# Shaping a nanobody against a HicA family toxin

A tryptophan near the C-terminus stands out in this binding site, a largely helical surface that mixes nonpolar, polar and acidic side chains. The target is a bacterial HicA family toxin from a type II toxin-antitoxin system. None of these nanobodies has been made or assayed, so all structures and outcomes are computed.

Target sequence: MTGMPVITSKIMIEFLSSLGFKQKRHKGSHKFFRHPDGRTTTVPDHKGEDLGRGITNKILKDAEVTINDFINWR

Starting nanobody: QLQLVESGGGLVQAGGSMRLSCAASGFTGNVLFGWHRQAPGKQRELVAKILGSYTKYDDSVKGRFTISRDNTKNTVYLQMNSLKVEDTAVYYCAAFPLGDPDDEAYWGQGTQVTVSS

Here is the predicted structure of the unmutated complex.
């Protein structure tokens, strides 16, 4: 009800894919994503565990979208 | 100028099919498009939405309605099959441009769909 929704790495990866990001490769539990327009981001993926608020905000900023964009998309 | 224009509505018999079109002009970048509907005396409700290849449907229309997009014509479609009287409503096209800090939504004027028994 208050603040940012809890977001798993799985749903964040699905959101990035819907925006046109492609997974390139990963190192350990981190997956690297690149958009054809040059935007990039990294998603920690510990078997779909919840993303922290700081990591979530960074990924959304890298993707140049807002939390409301995610909420409307879901 | 940003504009959404719906077409394709009208009268149809229950069990029939109808396709709605939404011509979208002036939109650039990633846009979450949706179809919403409002029956008399009810609140407007989401029917379907599309972003890239991602689609999502309200449970009441799943399996009967299909949202799609033709990027070459800047047009979003709603194919409605197996129509029921309860699908009667004004159908609105909506656009939510992503990355807009103002979080603005754009709406068409609506097209009436009437399903008769």
């Amino acid at each position: 009800m208050t603040g940012m929704p809890v977001i798993t790495s799985k749903i964040m990866i699905e959101f990035l894919s819907s925006l046109g990001f492609k997974q390139k490769r990963h190192k350990g539990s981190h997956k690297f994503f690149r958009h054809p327009d040059g935007r990039t981001t990294t998603v920690p993926d510990h078997k779909g565990e919840d993303l922290g608020r700081g990591i979530t905000n960074k990924i959304l900023k890298d993707a140049e979208v807002t939390i409301n964009d995610f909420i409307n998309w879901r | 100028q940003l504009q959404l224009v719906e077409s394709g509505g009208g009268l149809v018999q229950a069990g029939g099919s109808m396709r709605l079109s939404c011509a979208a002009s002036g939109f650039t970048g990633n846009v979450l498009f949706g179809w919403h509907r409002q029956a008399p005396g009810k609140q407007r409700e989401l029917v379907a939405k599309i972003l890239g290849s991602y689609t999502k449907y309200d449970d009441s229309v799943k399996g009967r309605f299909t949202i799609s997009r033709d990027n070459t014509k800047n047009t979003v479609y709603l194919q409605m099959n197996s129509l029921k009287v309860e699908d009667t409503a004004v159908y609105y096209c909506a656009a939510f441009p992503l990355g807009d800090p103002d979080d603005e939504a754009y709406w068409g004027q609506g097209t009436q769909v009437t399903v008769s028994s």

Numbering runs sequentially along each chain, without an antibody scheme. Initially, binder L51 and Y54 in CDR2 rest against target W73, while binder K49 hydrogen-bonds to the target's C-terminal backbone. CDR1 meets target L19 and N72, and CDR3 meets target N68 and D69. Each candidate is built from and compared with the current lead, the best design so far.

## E104→L

What happens when leucine replaces this CDR3 glutamate?

Result: Predicted binding is about the same. Neither side chain keeps contact with the target, which probably explains why the charge matters little. The starting design remains the current lead.

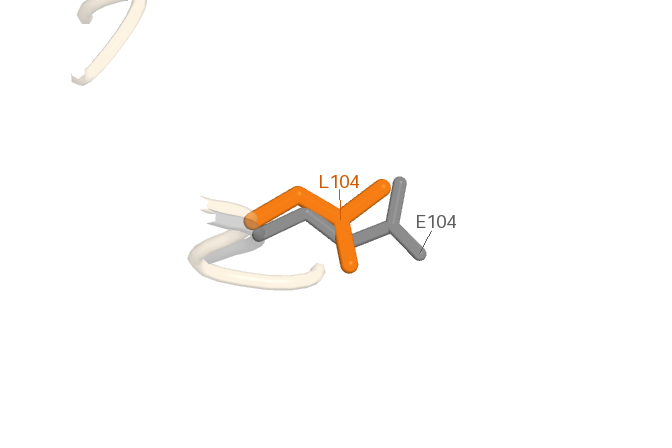
E104→L, with the old side chain gray and the new one orange; target residues, blue in close-ups, are too distant to appear here. Here and below, any dashes link polar atoms that lie close in one sampled model; the description keeps to bonds found in a majority of the models.

## F96→Y

What does adding a hydroxyl to this CDR3 ring do?

Result: The candidate is predicted to bind far worse and is dropped. Binder F96 only grazes target N72, and the tyrosine variant cannot be placed reliably on the target, so the contacts offer no explanation.

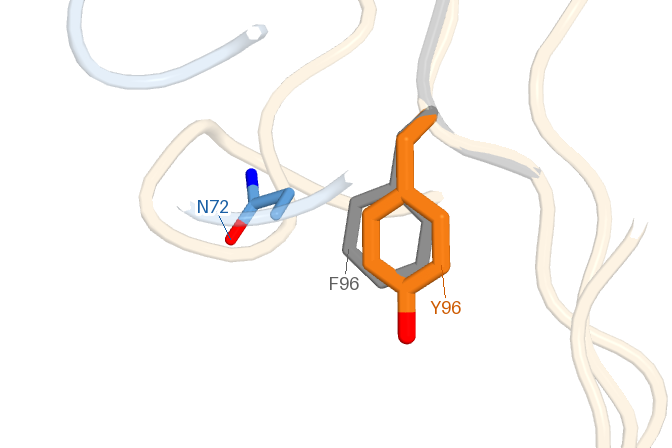
F96→Y, overlaid on the earlier design's pose, beside target N72.

## Y54→R/F96→Y/E104→L

How do those two mutations fare alongside an arginine in CDR2?

Result: The combination outperforms the start in silico and becomes the current lead, with all three mutations carried forward. Like the tyrosine before it, binder R54 lies against target W73, but it adds a hydrogen bond to that residue's backbone and a salt bridge to target E14. Binder Y96 only brushes target N72, and binder L104 makes no lasting contact.

Pairing a long, positive side chain with an acidic neighbor plausibly helps, but arginine is never tested alone, so the gain belongs to the combination.

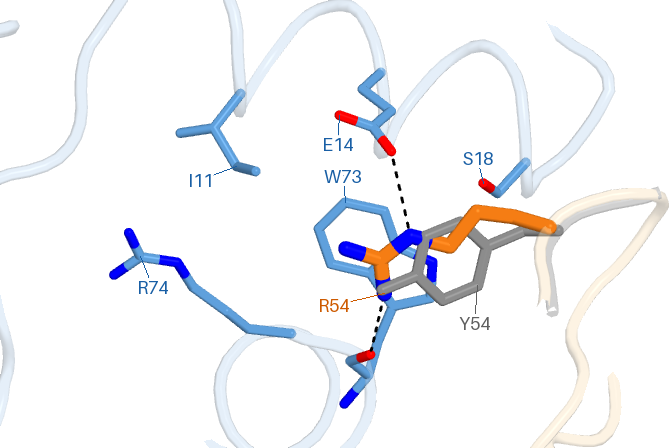
Y54→R among target I11, E14, S18, W73 and R74.

## A105→Y

What follows when a small CDR3 alanine grows into tyrosine?

Result: This is a better predicted binder, and it becomes the current lead. Alanine has no stable contact, whereas binder Y105 leans on target N72 and hydrogen-bonds to it. Binder Y96 also gains a hydrogen bond to target D69, so part of the benefit may be indirect.

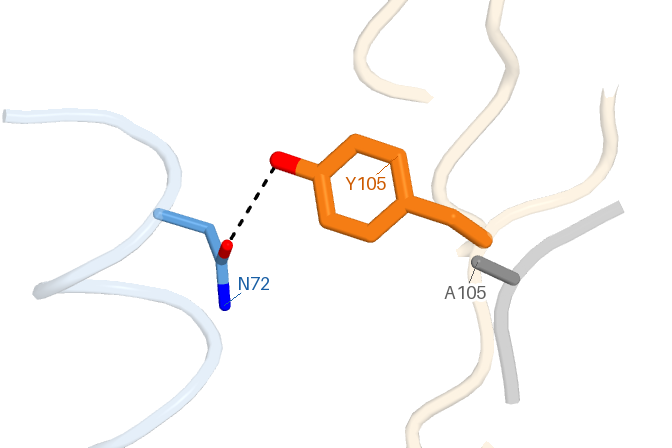
A105→Y next to target N72.

## N30→H/Y96→D/Y105→V

How does a CDR1 histidine combine with replacing both of these CDR3 tyrosines?

Result: The set is computed to be highly unfavorable. In the current lead, binder N30 touches target L19, binder Y96 packs and hydrogen-bonds with target D69 and N72, and binder Y105 engages that same asparagine. The candidate has no dependable bound structure. Losing the rings and putting an acid near target D69 could both contribute.

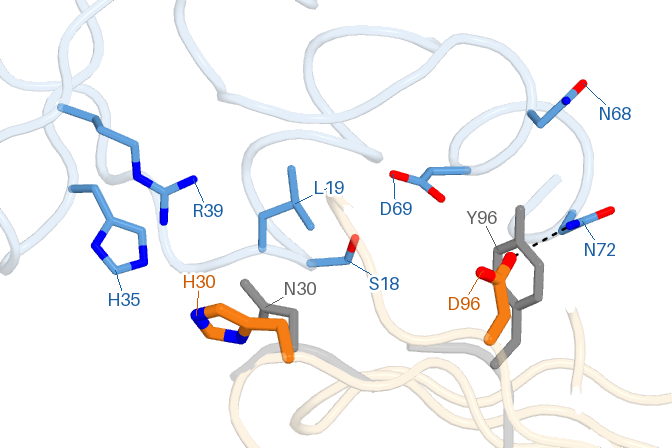
Y96→D and N30→H, with target residues including L19, D69 and N72.

## Y96→N

How does a small amide compare with tyrosine in CDR3?

Result: It underperforms by a wide margin in silico. Binder Y96 engages target D69 and N72, but no convincing complex emerges with asparagine. An amide can form hydrogen bonds, yet probably lacks the ring's reach and packing surface.

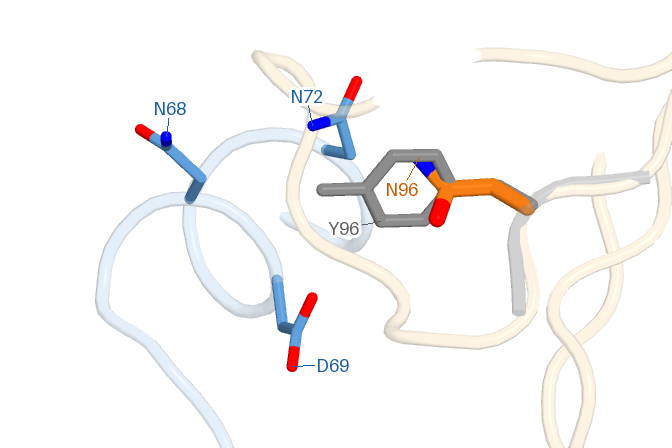
Y96→N, superimposed on the earlier pose, near target N68, D69 and N72.

## N30→H

What does the CDR1 histidine do by itself?

Result: The candidate is a poorer predicted binder. Binder H30 keeps asparagine's contact with target L19 and adds a hydrogen bond to its backbone. These contacts do not explain the decline, a reminder that an extra hydrogen bond guarantees nothing.

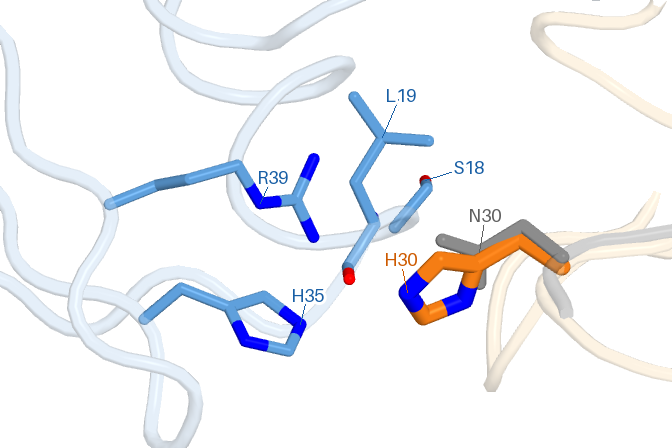
N30→H beside target S18, L19, H35 and R39.

## G99→L

What if this CDR3 glycine acquires a bulky side chain?

Result: The mutant is predicted to bind much worse. Its backbone still hydrogen-bonds to target D69, and leucine adds packing against target E64 and V65, but binder Y96 loses its hydrogen bond to target D69. The bulk may shift the loop, or the loop may need glycine's flexibility.

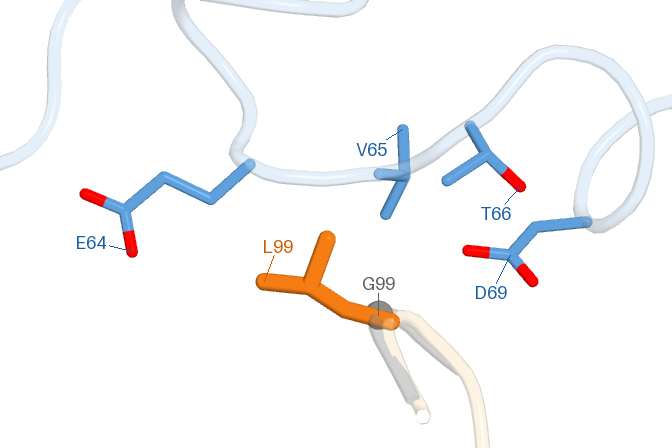
G99→L with target E64, V65, T66 and D69.

## R54→Y/K56→D/Y96→V

What comes of restoring the CDR2 tyrosine, reversing a nearby charge and putting valine in CDR3?

Result: This is a far poorer predicted binder, and its placement is uncertain. The mutations remove the arginine that pairs with target E14, a lysine that skims target R74, and the tyrosine that engages target D69 and N72. A more negative CDR2 may suit target E14 poorly, though its share of the loss is unclear.

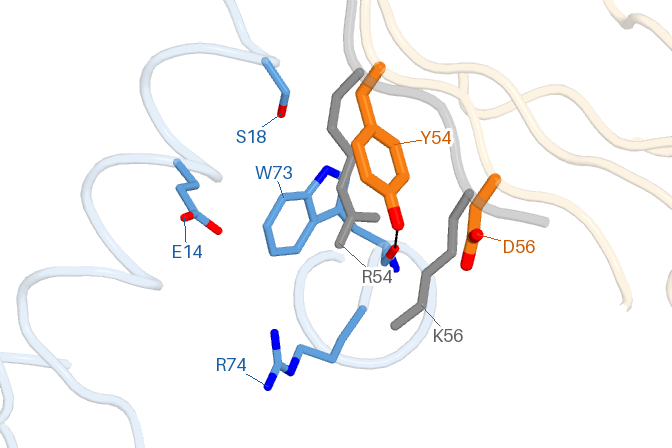
R54→Y and K56→D near target E14, S18, W73 and R74.

## N30→E

How does a negative charge fare in CDR1?

Result: Glutamate is computed to be strongly unfavorable. Binder N30 sits against target L19, while the mutant yields no trustworthy binding geometry. A longer, charged side chain may fit badly beside that nonpolar leucine and its backbone carbonyl.

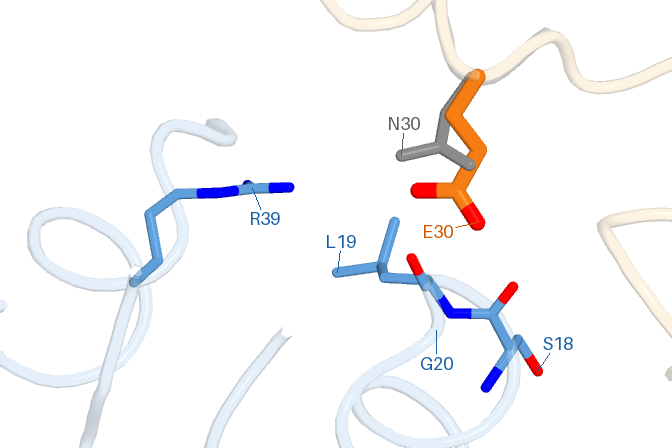
N30→E, laid onto the earlier pose, with target S18, L19, G20 and R39.

## K49→N/R54→Y/D103→A

What happens when these charged residues in CDR2 and CDR3 become neutral?

Result: The candidate greatly underperforms in silico. Binder K49 hydrogen-bonds to the backbone of target N72 and R74, whereas the shorter asparagine scarcely reaches the former. Binder Y54 rests on target E14 and S18, without arginine's salt bridge or contact with target W73. Binder A103 gives up aspartate's hydrogen bond and packing with target N68, and binder N30 loses contact with target L19.

Together, these losses apparently outweigh any relief from removing a negative charge near target D69.

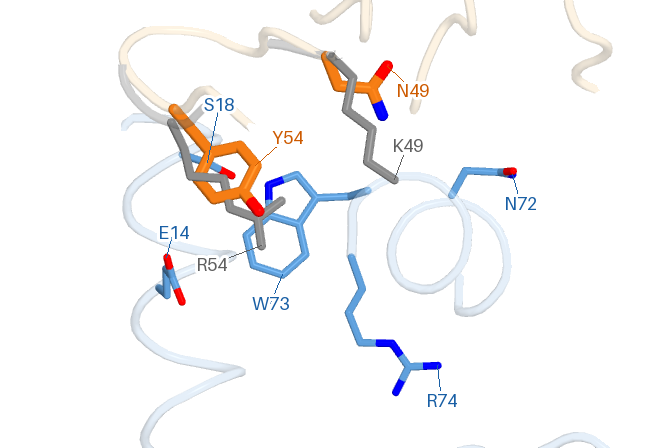
R54→Y and K49→N with target E14, S18, N72, W73 and R74.

## Y96→V

What is the effect of the CDR3 valine alone?

Result: It is predicted to bind worse. Valine only grazes target N72, losing tyrosine's hydrogen bonds and packing there and at target D69. Binder D103 switches its hydrogen bond from target N68 to N72, and binder L98 loses contact with target F15. The tyrosine therefore seems to help organize the loop.

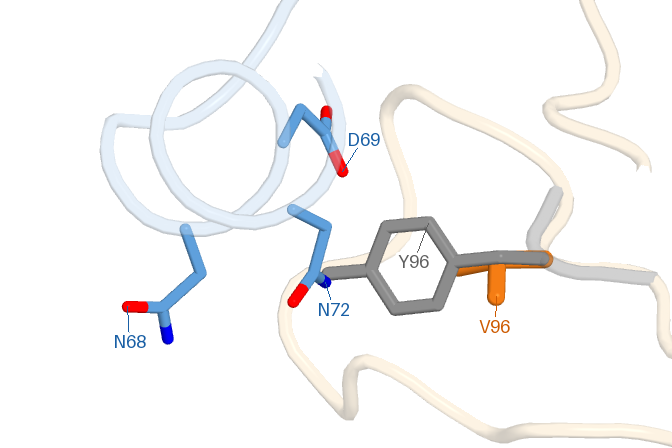
Y96→V beside target N68, D69 and N72.

## L32→F/Y96→F/G99→R

How do phenylalanines in CDR1 and CDR3 combine with arginine in place of glycine?

Result: Predicted binding is far worse, with no well-defined complex. In the current lead, binder L32 lies against target N72, and binder Y96 and G99 both hydrogen-bond to target D69. Added bulk or the missing hydroxyl could be responsible, but this candidate cannot separate them.

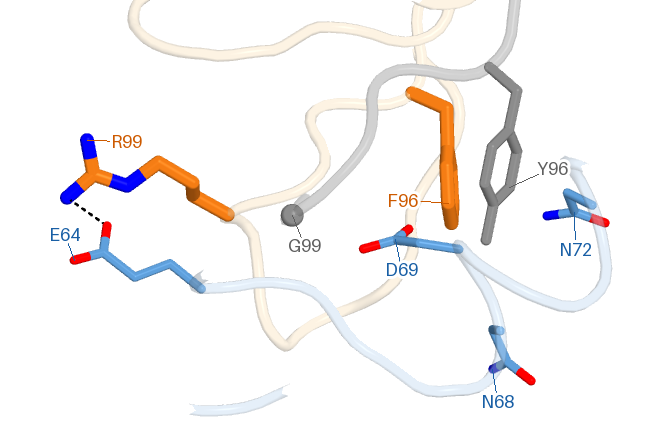
Y96→F and G99→R near target E64, N68, D69 and N72.

## Y105→Q

How does glutamine compare with this CDR3 tyrosine?

Result: The two perform about equally in silico, so the current lead keeps tyrosine. Binder Q105 has no persistent target contact. Tyrosine's hydrogen bond and packing with target N72 thus appear dispensable, and may not fully explain its advantage over alanine.

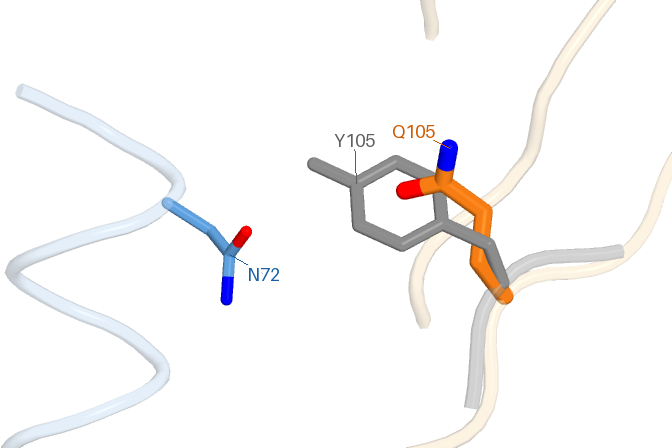
Y105→Q next to target N72.

## G52→H

What does a histidine ring do in place of this CDR2 glycine?

Result: The candidate is a much poorer predicted binder. Glycine lightly touches target S18, while histidine presses against it. That added contact does not explain the loss, though the turn may need a backbone shape that favors glycine.

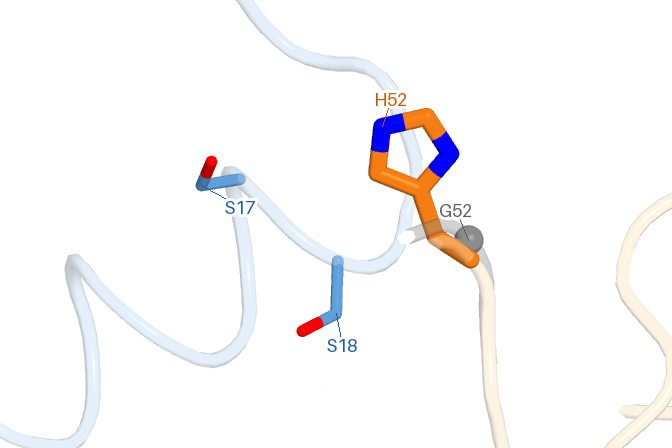
G52→H beside target S17 and S18.

## P97→R

What if arginine replaces this CDR3 proline?

Result: The mutation is computed to be unfavorable. Both residues make only glancing contact with target D69, and arginine forms no salt bridge despite its complementary charge. Proline's rigidity may help hold the loop in shape.

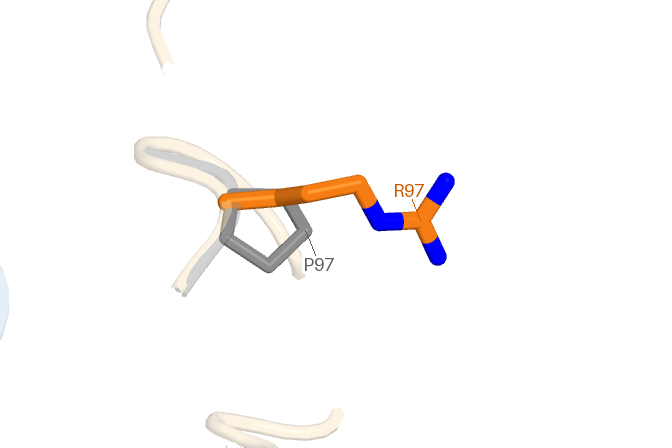
P97→R, with no target residue near enough to be shown.

## L51→M/P97→V/D103→Y

How does methionine in CDR2 fare with valine and tyrosine in CDR3?

Result: The combination underperforms heavily in silico. Binder M51 keeps leucine's contacts with target S18 and W73 and adds target L19. Binder V97 loses proline's faint contact with target D69, and binder Y103 trades aspartate's hydrogen bond and packing at target N68 for contact with target T66. A disturbed CDR3 is a plausible cause, but no mutation is isolated.

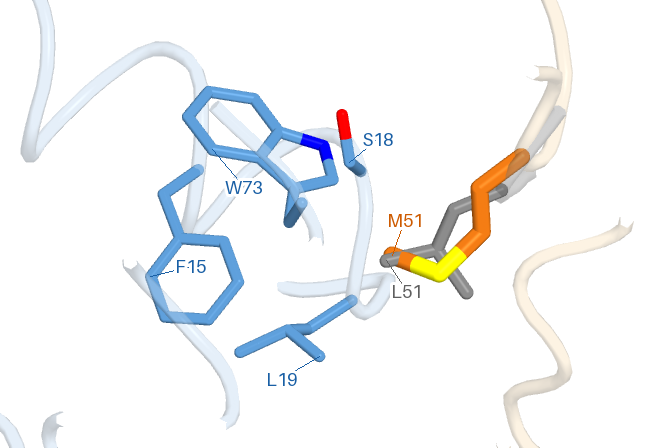
L51→M among target F15, S18, L19 and W73.

## The final design

The best design overall carries Y54→R/F96→Y/E104→L/A105→Y. It is predicted to bind far better than the start, and its interface is modelled with moderate confidence.

Final sequence: QLQLVESGGGLVQAGGSMRLSCAASGFTGNVLFGWHRQAPGKQRELVAKILGSRTKYDDSVKGRFTISRDNTKNTVYLQMNSLKVEDTAVYYCAAYPLGDPDDLYYWGQGTQVTVSS

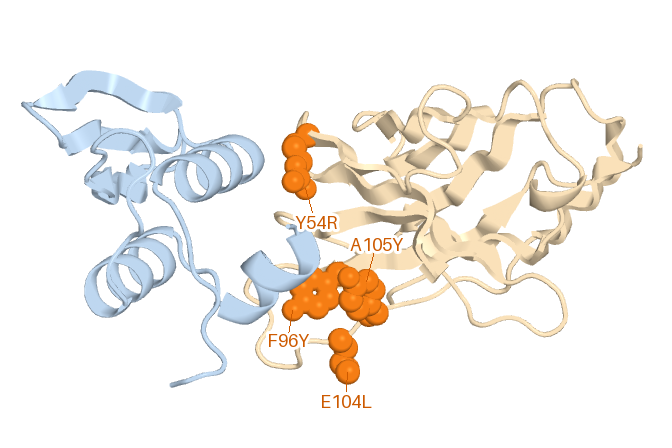
The final complex, with the target pale blue, the binder pale orange and side chains that differ from the start as orange spheres.

## What this target wants from a binder

In CDR2, the predictions favor long, positive side chains beside a nonpolar one. Binder R54 pairs with target E14, binder K49 reaches the C-terminal backbone, and binder L51 covers target S18 and W73. Support for these choices comes from contacts and combined mutations.

In CDR3, they favor tyrosine at binder position 96, spanning target D69 and N72, although introducing it alone into the starting design is strongly unfavorable. Binder L98 supplies nonpolar packing against target F15 and V65, and binder D103 hydrogen-bonds to target N68. Binder position 105 accepts tyrosine or glutamine, and position 104 seems indifferent between glutamate and leucine. In CDR1, the small, neutral binder N30 suits target L19, while binder L32 rests on target N72.

The predictions argue against bulky replacements for binder G52 and G99, arginine at P97, histidine or glutamate at N30, and small side chains at Y96. Preserving the shape of the loops appears to matter more than adding contacts.